Substitutions in a nanobody directed at a barnase inhibitor

The target is a barnase inhibitor from an unclassified Pseudanabaena, possibly one domain of the protein.

Target sequence: MAKHITQLLPVKPLADQNTKIFYLDGREIQDKQSFLQKVAEVMQFPDYFGYNWDAFEECITDLDWCPAAQYILIYDYPEAFSTAEPEEWMIAYDILRLAVEYWQSTDTPLGVLLFGETLTDRTL

Starting nanobody, numbered sequentially along the chain: QVQLVESGGGLVQAEGSLRLSCLVSGDTSNYRSIGWYRQAPGKQREFVARIFKDGYILYADSVRGRFTISKDNSKKTLYLQMGSLQPEDTAVYYCRLSSGTSYWGQGTQVTVSS

In silico complex, binder last:
């Protein structure tokens, strides 16, 4: 059973000025490698990032190079990836979900908002 | 201030084992995780293994099943037990503590001969 997150609108900006917002434009993200390249650029992953799923999970649960009181990742057009490579998409989705769960146990939460035509937002 | 001192590196034959230690000193009350990274000659530093404060562990695919990360909080020491070592594991191994700021050790050399 796969979860589908669709959020038509709205994305409500937080009032806290200590929020770091990352925008990931998914229109040209159709596979694992383009996803890892774009997310590393957007989230400023350090030069030791190894462009694999283990490295992605390590970096997204770290963020020491981008200190903030909270984080928001906006992933626009995720269906380009999810329809082109659904098995790799599920791995990316699971890591994002686990990262959200990890950060909620800390004082610096991470939110992820997926904006897709057929996705329902189930942000934790 | 946090300080990290690695030890246990050395020369070992292929298929051998080695145990690295990282002694942590200073105020670590708010740390998030601690782990190992390595840098081979002419390559970028890469992630090896990381253990979170709550005990969750991440491994790089290249070491999964061969290396074991662990910590002893009473001794303030992080360990990396390395087994089935191969020449491509030759690198300087660094300990890193994450607390909203990164602290790095000086590194310890591991050399695996064929």
């Amino acid at each position: 059973m796969a979860k589908h997150i669709t959020q038509l609108l709205p994305v409500k900006p937080l009032a806290d000025q200590n929020t770091k917002i990352f925008y990931l434009d998914g229109r040209e993200i159709q596979d694992k490698q383009s996803f890892l390249q774009k997310v590393a650029e957007v989230m400023q992953f350090p030069d030791y990032f190894g462009y694999n799923w283990d490295a992605f999970e390590e970096c997204i649960t770290d963020l020491d190079w981008c200190p903030a009181a909270q984080y928001i990742l906006i992933y626009d057009y995720p269906e380009a990836f999810s329809t082109a490579e659904p098995e790799e998409w599920m791995i990316a989705y699971d890591i994002l979900r686990l990262a959200v769960e990890y950060w909620q146990s800390t004082d610096t939460p991470l939110g992820v908002l997926l904006f897709g035509e057929t996705l329902t937002d189930r942000t934790l | 201030q946090v300080q990290l001192v690695e030890s246990g590196g050395g020369l070992v034959q292929a298929e051998g084992s080695l145990r690295l230690s990282c002694l942590v000193s200073g105020d670590t009350s708010n740390y998030r995780s601690i782990g190992w990274y390595r840098q081979a000659p002419g390559k970028q530093r890469e992630f090896v293994a990381r253990i979170f404060k709550d005990g969750y562990i991440l491994y790089a695919d290249s070491v999964r099943g061969r290396f074991t990360i662990s910590k002893d909080n009473s001794k303030k020491t992080l360990y990396l037990q390395m087994g089935s070592l191969q020449p491509e594991d030759t690198a300087v191994y660094y300990c890193r503590l994450s607390s909203g700021t990164s602290y790095w050790g000086q590194g310890t050399q591991v050399t695996v001969s064929s």

All structures and effects on binding are computed estimates, not measurements.

Step 1 makes the substitution K53S in the binder's CDR2, where lysine has no steady contact with the target. The variant is predicted to lose much strength against the parent, here the starting design, and is dropped. It has no reliable modelled pose. Contacts do not explain this, though losing positive charge near an acidic surface may contribute.

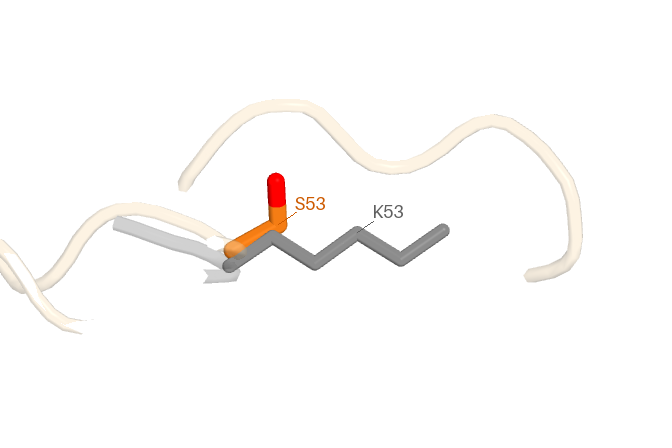
K53S is overlaid on the parent's pose with no target residue near enough to draw; close-ups show old side chains in gray, new ones in orange and target residues in blue. Dashes in these pictures mark polar contacts in a single prediction; the text counts only contacts that most of the models share.

Step 2 tests Y56R in CDR2, where tyrosine hydrogen-bonds to target E57. The R56 form is predicted to perform better and becomes the parent. Arginine gives up that bond and only grazes target Y102, so the benefit may come from general attraction to the nearby acidic residues.

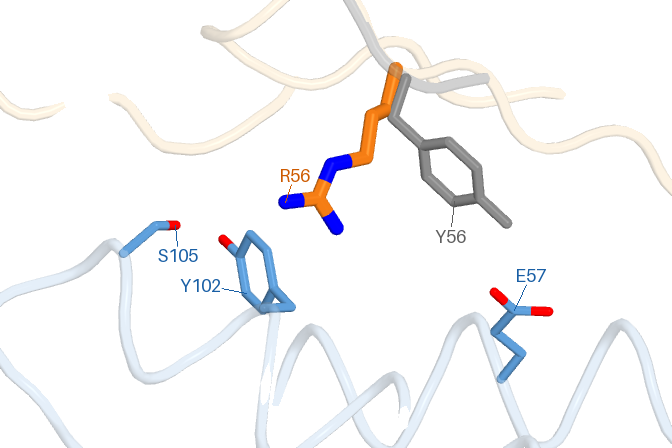
Y56R is shown with target E57, Y102 and S105.

Step 3 introduces T101I in CDR3, where threonine brushes target D64. Predicted affinity is about the same, and the parent stays. Isoleucine makes the same marginal contact, suggesting that the threonine hydroxyl contributes little.

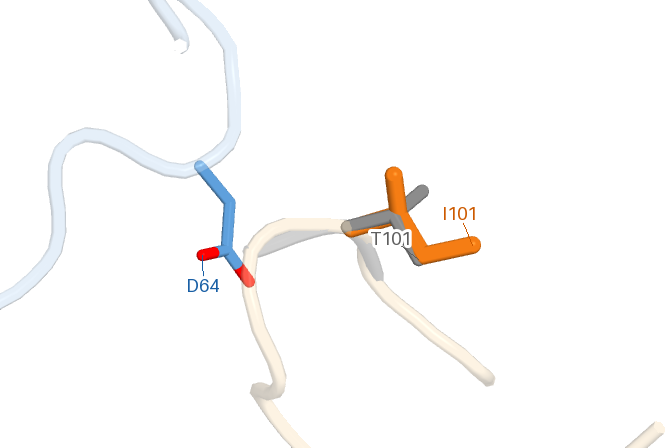
T101I is shown with target D64.

Step 4 combines R50A in CDR2 with R96N and G100R in CDR3. Binder R50 forms salt bridges with target E58 and D62 and hydrogen-bonds to T61 and the E58 backbone. Binder R96 pairs with target E58, D62 and D64, and the G100 backbone bonds to D64. The combination is a large predicted loss for binding and is discarded. No dependable pose emerges. Removing both arginines from the acidic cluster is a plausible cause, but the substitutions cannot be separated.

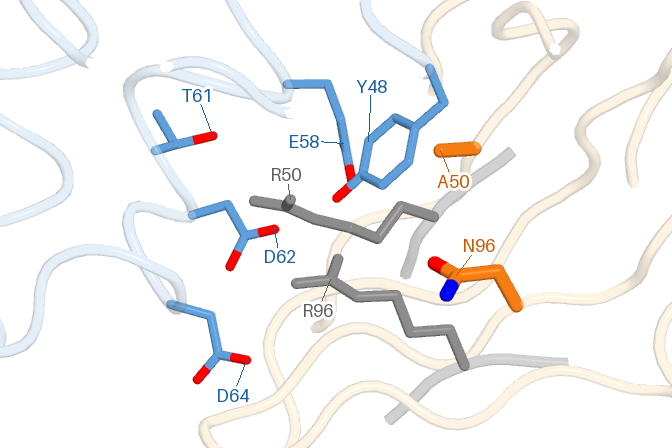
R50A and R96N are shown with target Y48, E58, T61, D62 and D64.

Step 5 combines R56P, L58R and S98K. Binder R56 grazes target Y102, L58 rests against target E57 and E58, and S98 hydrogen-bonds to target D64. The modelled interaction is far weaker than the parent's, and none is kept. The variant cannot be placed with confidence. Proline may distort CDR2, or the long side chains may crowd the interface; either way, added positive charge is evidently no guarantee.

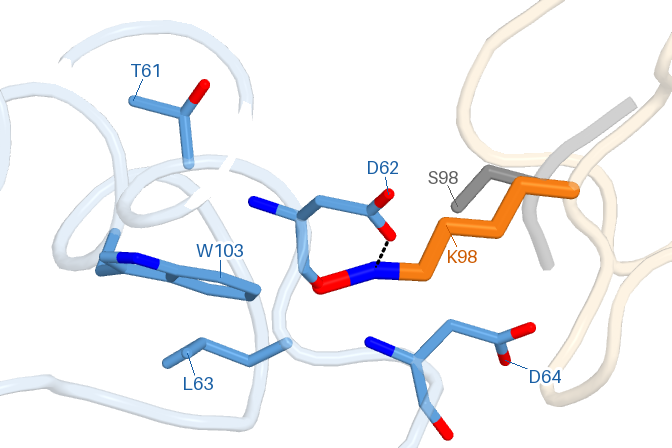
S98K is shown with target T61, D62, L63, D64 and W103.

Step 6 makes S99D in CDR3, at a serine lightly touching target D64. This form is predicted to perform worse than the parent and is rejected. Aspartate remains at the edge of D64, where the like charges probably repel.

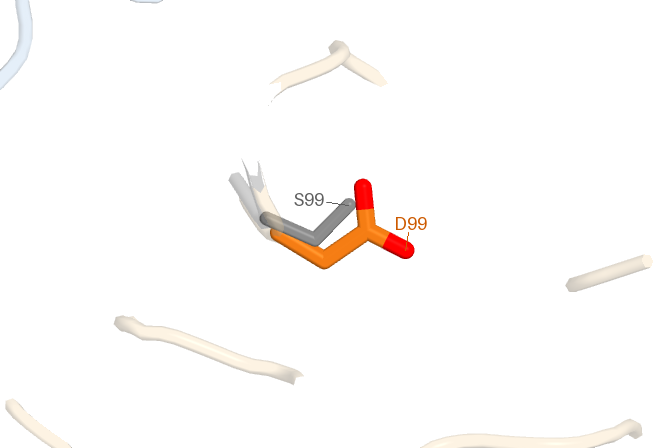
S99D is shown with no target residue near enough to draw.

Step 7 tests D54S in the binder's CDR2, where aspartate makes no lasting target contact. Predicted affinity declines, so the parent stays. Serine makes no steady contact either, leaving the result unexplained, but simply removing this negative charge appears not to help.

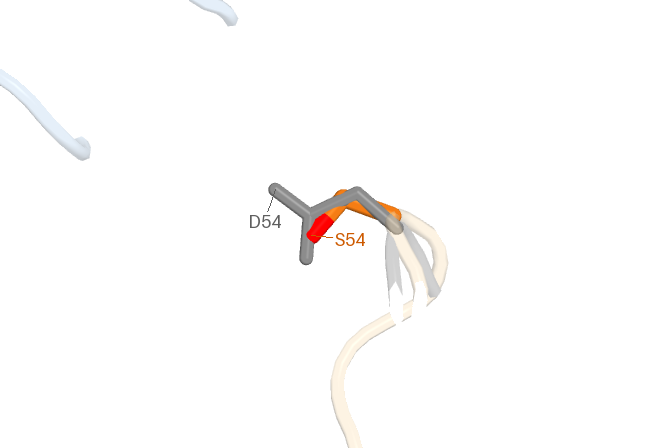
Binder D54S is shown with no target residue near enough to draw.

Step 8 introduces S102N in CDR3, where serine hydrogen-bonds to target D64. It is a large predicted loss for binding and is not retained. The model finds no trustworthy pose. Asparagine can also donate hydrogen bonds, so its greater size or different geometry may be the obstacle.

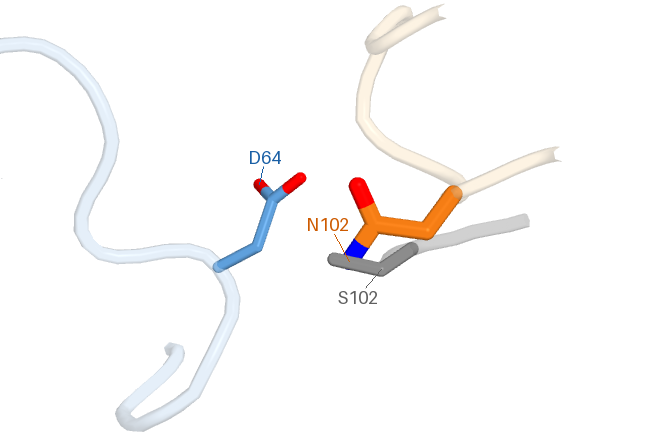
Binder S102N is shown with target D64.

Step 9 makes R50K, replacing the arginine that engages target E58, T61 and D62. The variant is predicted to gain strength and becomes the parent. Lysine keeps the salt bridge, packing and backbone hydrogen bond with E58 but releases T61 and D62. Since contacts are lost, the gain may reflect an easier fit for its smaller charged group.

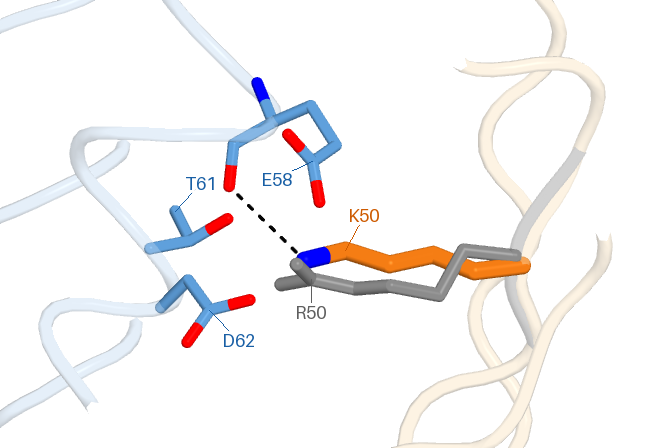
R50K is shown with target E58, T61 and D62.

Step 10 tests S102L, again at the binder serine bonded to target D64. This form is expected to perform far worse than the parent and is dropped. Its pose is uncertain. Leucine cannot make the hydrogen bond, and together with the asparagine result this suggests a need for a small polar side chain.

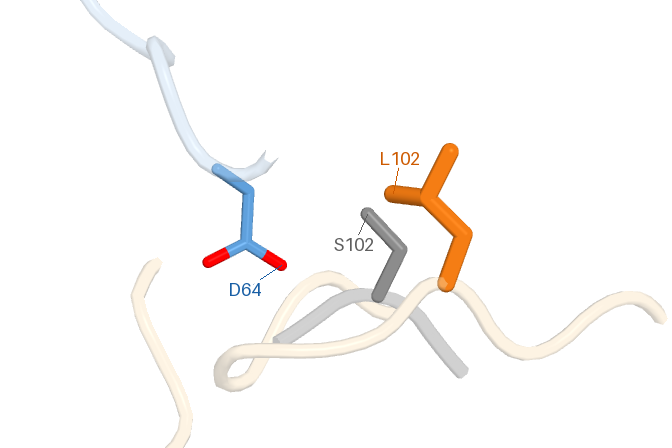
Binder S102L is shown with target D64.

Step 11 introduces R32Y in CDR1. The arginine forms a salt bridge with target D64, lies against W103 and hydrogen-bonds to T108. Predicted affinity falls sharply, and the parent stays. Tyrosine only skims target D64, Y102 and T108, probably because a rigid, neutral ring cannot reproduce arginine's charge and flexible reach.

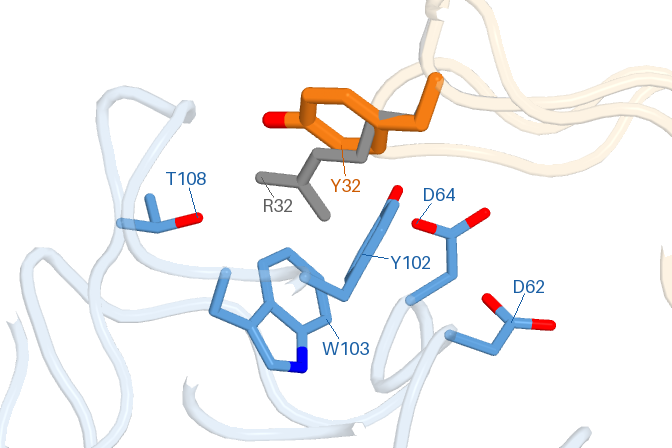
R32Y is shown with target D62, D64, Y102, W103 and T108.

Step 12 makes L58I in CDR2, where leucine lies against target E57 and E58. The substitution is predicted to be binding-neutral and is not adopted here. Isoleucine contacts E57 but not E58, suggesting that the latter packing is dispensable.

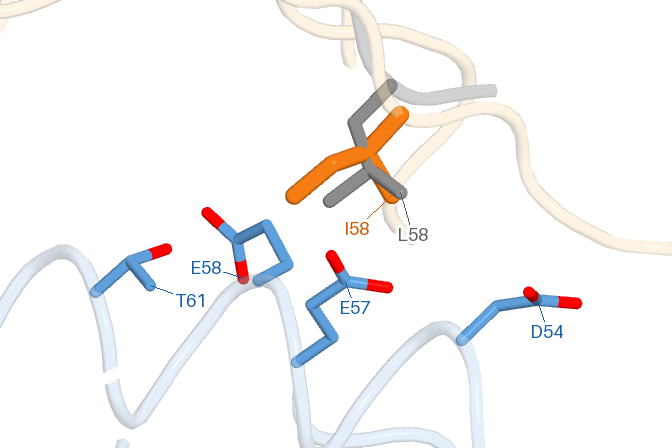
L58I is shown with target D54, E57, E58 and T61.

Step 13 tests F52L in CDR2, where phenylalanine sits against target T61 and Y102. The modelled interaction keeps about the strength of the parent, which stays. Leucine covers the same residues, so an aromatic ring seems unnecessary. Elsewhere, binder R32 gains a backbone hydrogen bond with target Y102 and R56 engages target L98, while binder R45 and W104 lose contact with target Y48. These shifts may offset one another.

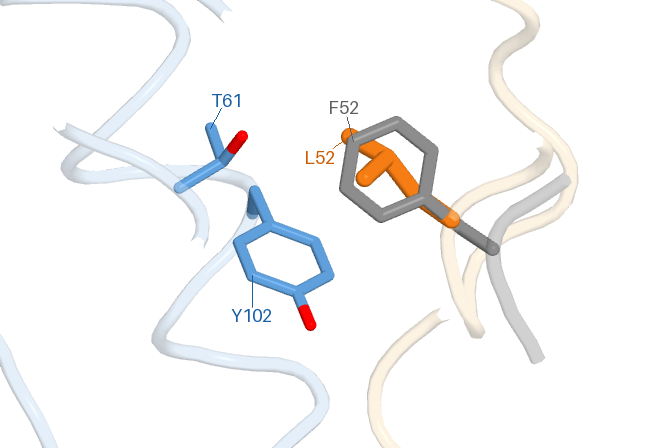
F52L is shown with target T61 and Y102.

Step 14 combines I34M in CDR1 with the reversions K50R and R56Y. Binder I34 has no steady target contact, K50 holds target E58, and R56 brushes target E57, T61 and Y102. This form is predicted to perform worse and is discarded. M34 makes no steady contact, R50 regains target T61 and D62, and Y56 bonds to target E57 again. The decline fits the undoing of earlier gains, though the share of I34M is unknown.

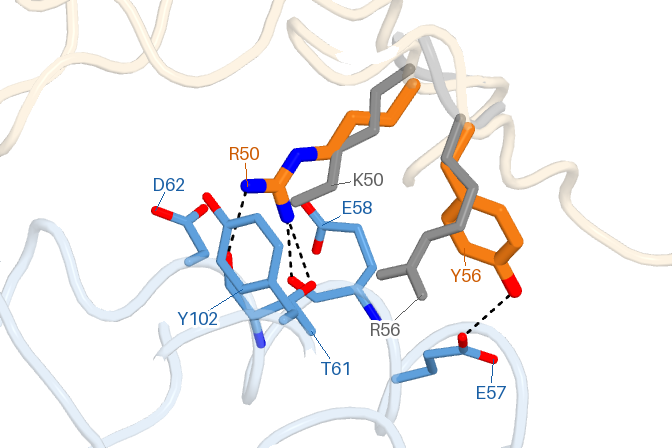
K50R and R56Y are shown with target E57, E58, T61, D62 and Y102.

Step 15 combines F52L, D54N and L58I. Binder F52 contacts target T61 and Y102, binder D54 has no steady partner, and L58 contacts target E57 and E58. Predicted affinity improves, and all three pass into the new parent. L52 keeps its partners, I58 retains E57, and N54 now rests against target Y102. Binder R32 gains the backbone bond with Y102 and K50 a bond to target T61, while R45 and W104 leave target Y48. The leucine and isoleucine substitutions were each neutral alone, so the N54 contact is a candidate explanation, but D54N is not isolated and the effect may be joint.

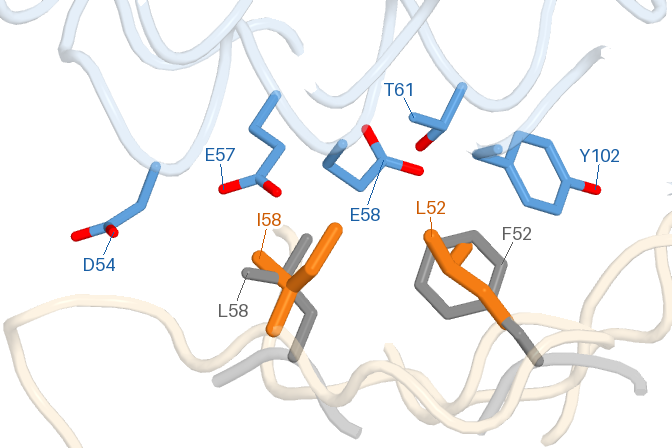
L58I and F52L are shown with target D54, E57, E58, T61 and Y102.

Step 16 makes K50R alone, where lysine now engages target E58 and T61. The reversion is a predicted loss for binding and is rejected. Arginine keeps these contacts and adds a bond to the T61 backbone. As in step 9, richer contacts do not track the outcome, and lysine may simply fit better.

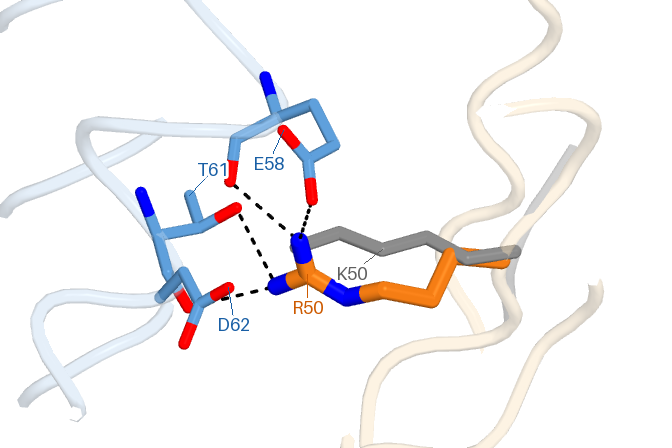
K50R is shown with target E58, T61 and D62.

Step 17 combines R32F, S33F and T101Y. Binder R32 engages target D64, Y102, W103 and T108, while S33 grazes target Y102 and T101 grazes D64. The variant is predicted to lose much strength, and the parent stays. No reliable pose results. Loss of R32 would fit step 11, but the other new rings could also obstruct binding.

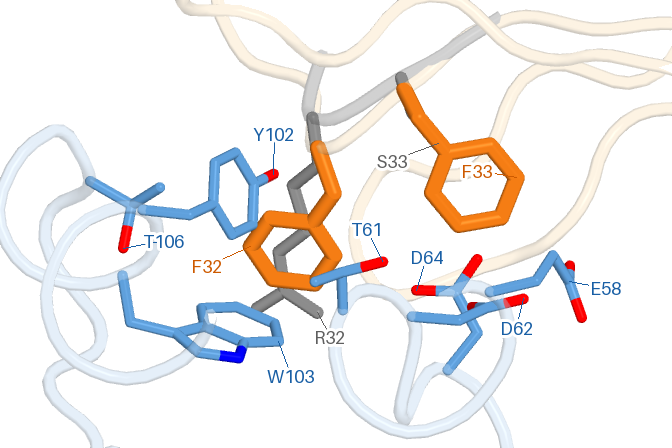
R32F and S33F are overlaid on the parent's pose with target E58, T61, D62, D64, Y102, W103 and T106.

The best design comes from step 15 and carries R50K, F52L, D54N, Y56R and L58I, all in CDR2. It is predicted to bind far better than the start, with a confidently modelled interface in which R56 forms a salt bridge with target E57.

Final sequence: QVQLVESGGGLVQAEGSLRLSCLVSGDTSNYRSIGWYRQAPGKQREFVAKILKNGRIIYADSVRGRFTISKDNSKKTLYLQMGSLQPEDTAVYYCRLSSGTSYWGQGTQVTVSS

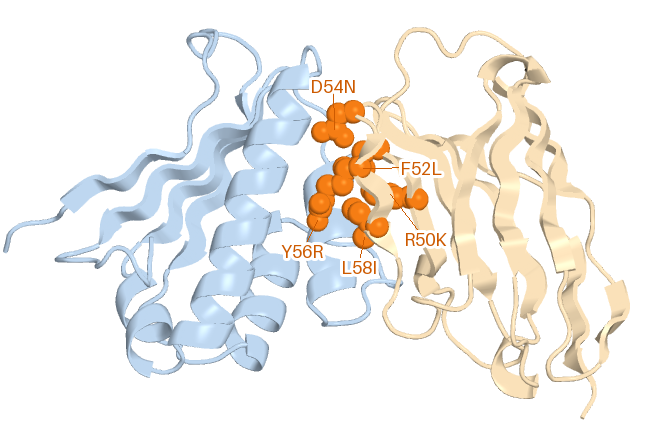
The final complex shows the target in pale blue, the binder in pale orange and the side chains that differ from the start as orange spheres.

The predictions favor a binder that meets the target's acidic surface with well-placed positive charges: R32 at target D64, R96 among E58, D62 and D64, lysine rather than arginine at position 50 against E58, and R56 near E57. Target D64 also takes hydrogen bonds from binder S98, S102 and the G100 backbone, favoring small residues there, most clearly at 102. Binder position 52 accepts leucine or phenylalanine against target T61 and Y102, and position 58 accepts leucine or isoleucine against E57. Asparagine at binder position 54 is supported only in combination. Binder framework residues Y37 and F47 contact target E58 and R64 pairs with target D54, though none was varied. The predictions disfavor an aromatic residue at binder position 32, an acid at 99, asparagine or leucine at 102, and serine at 53 or 54.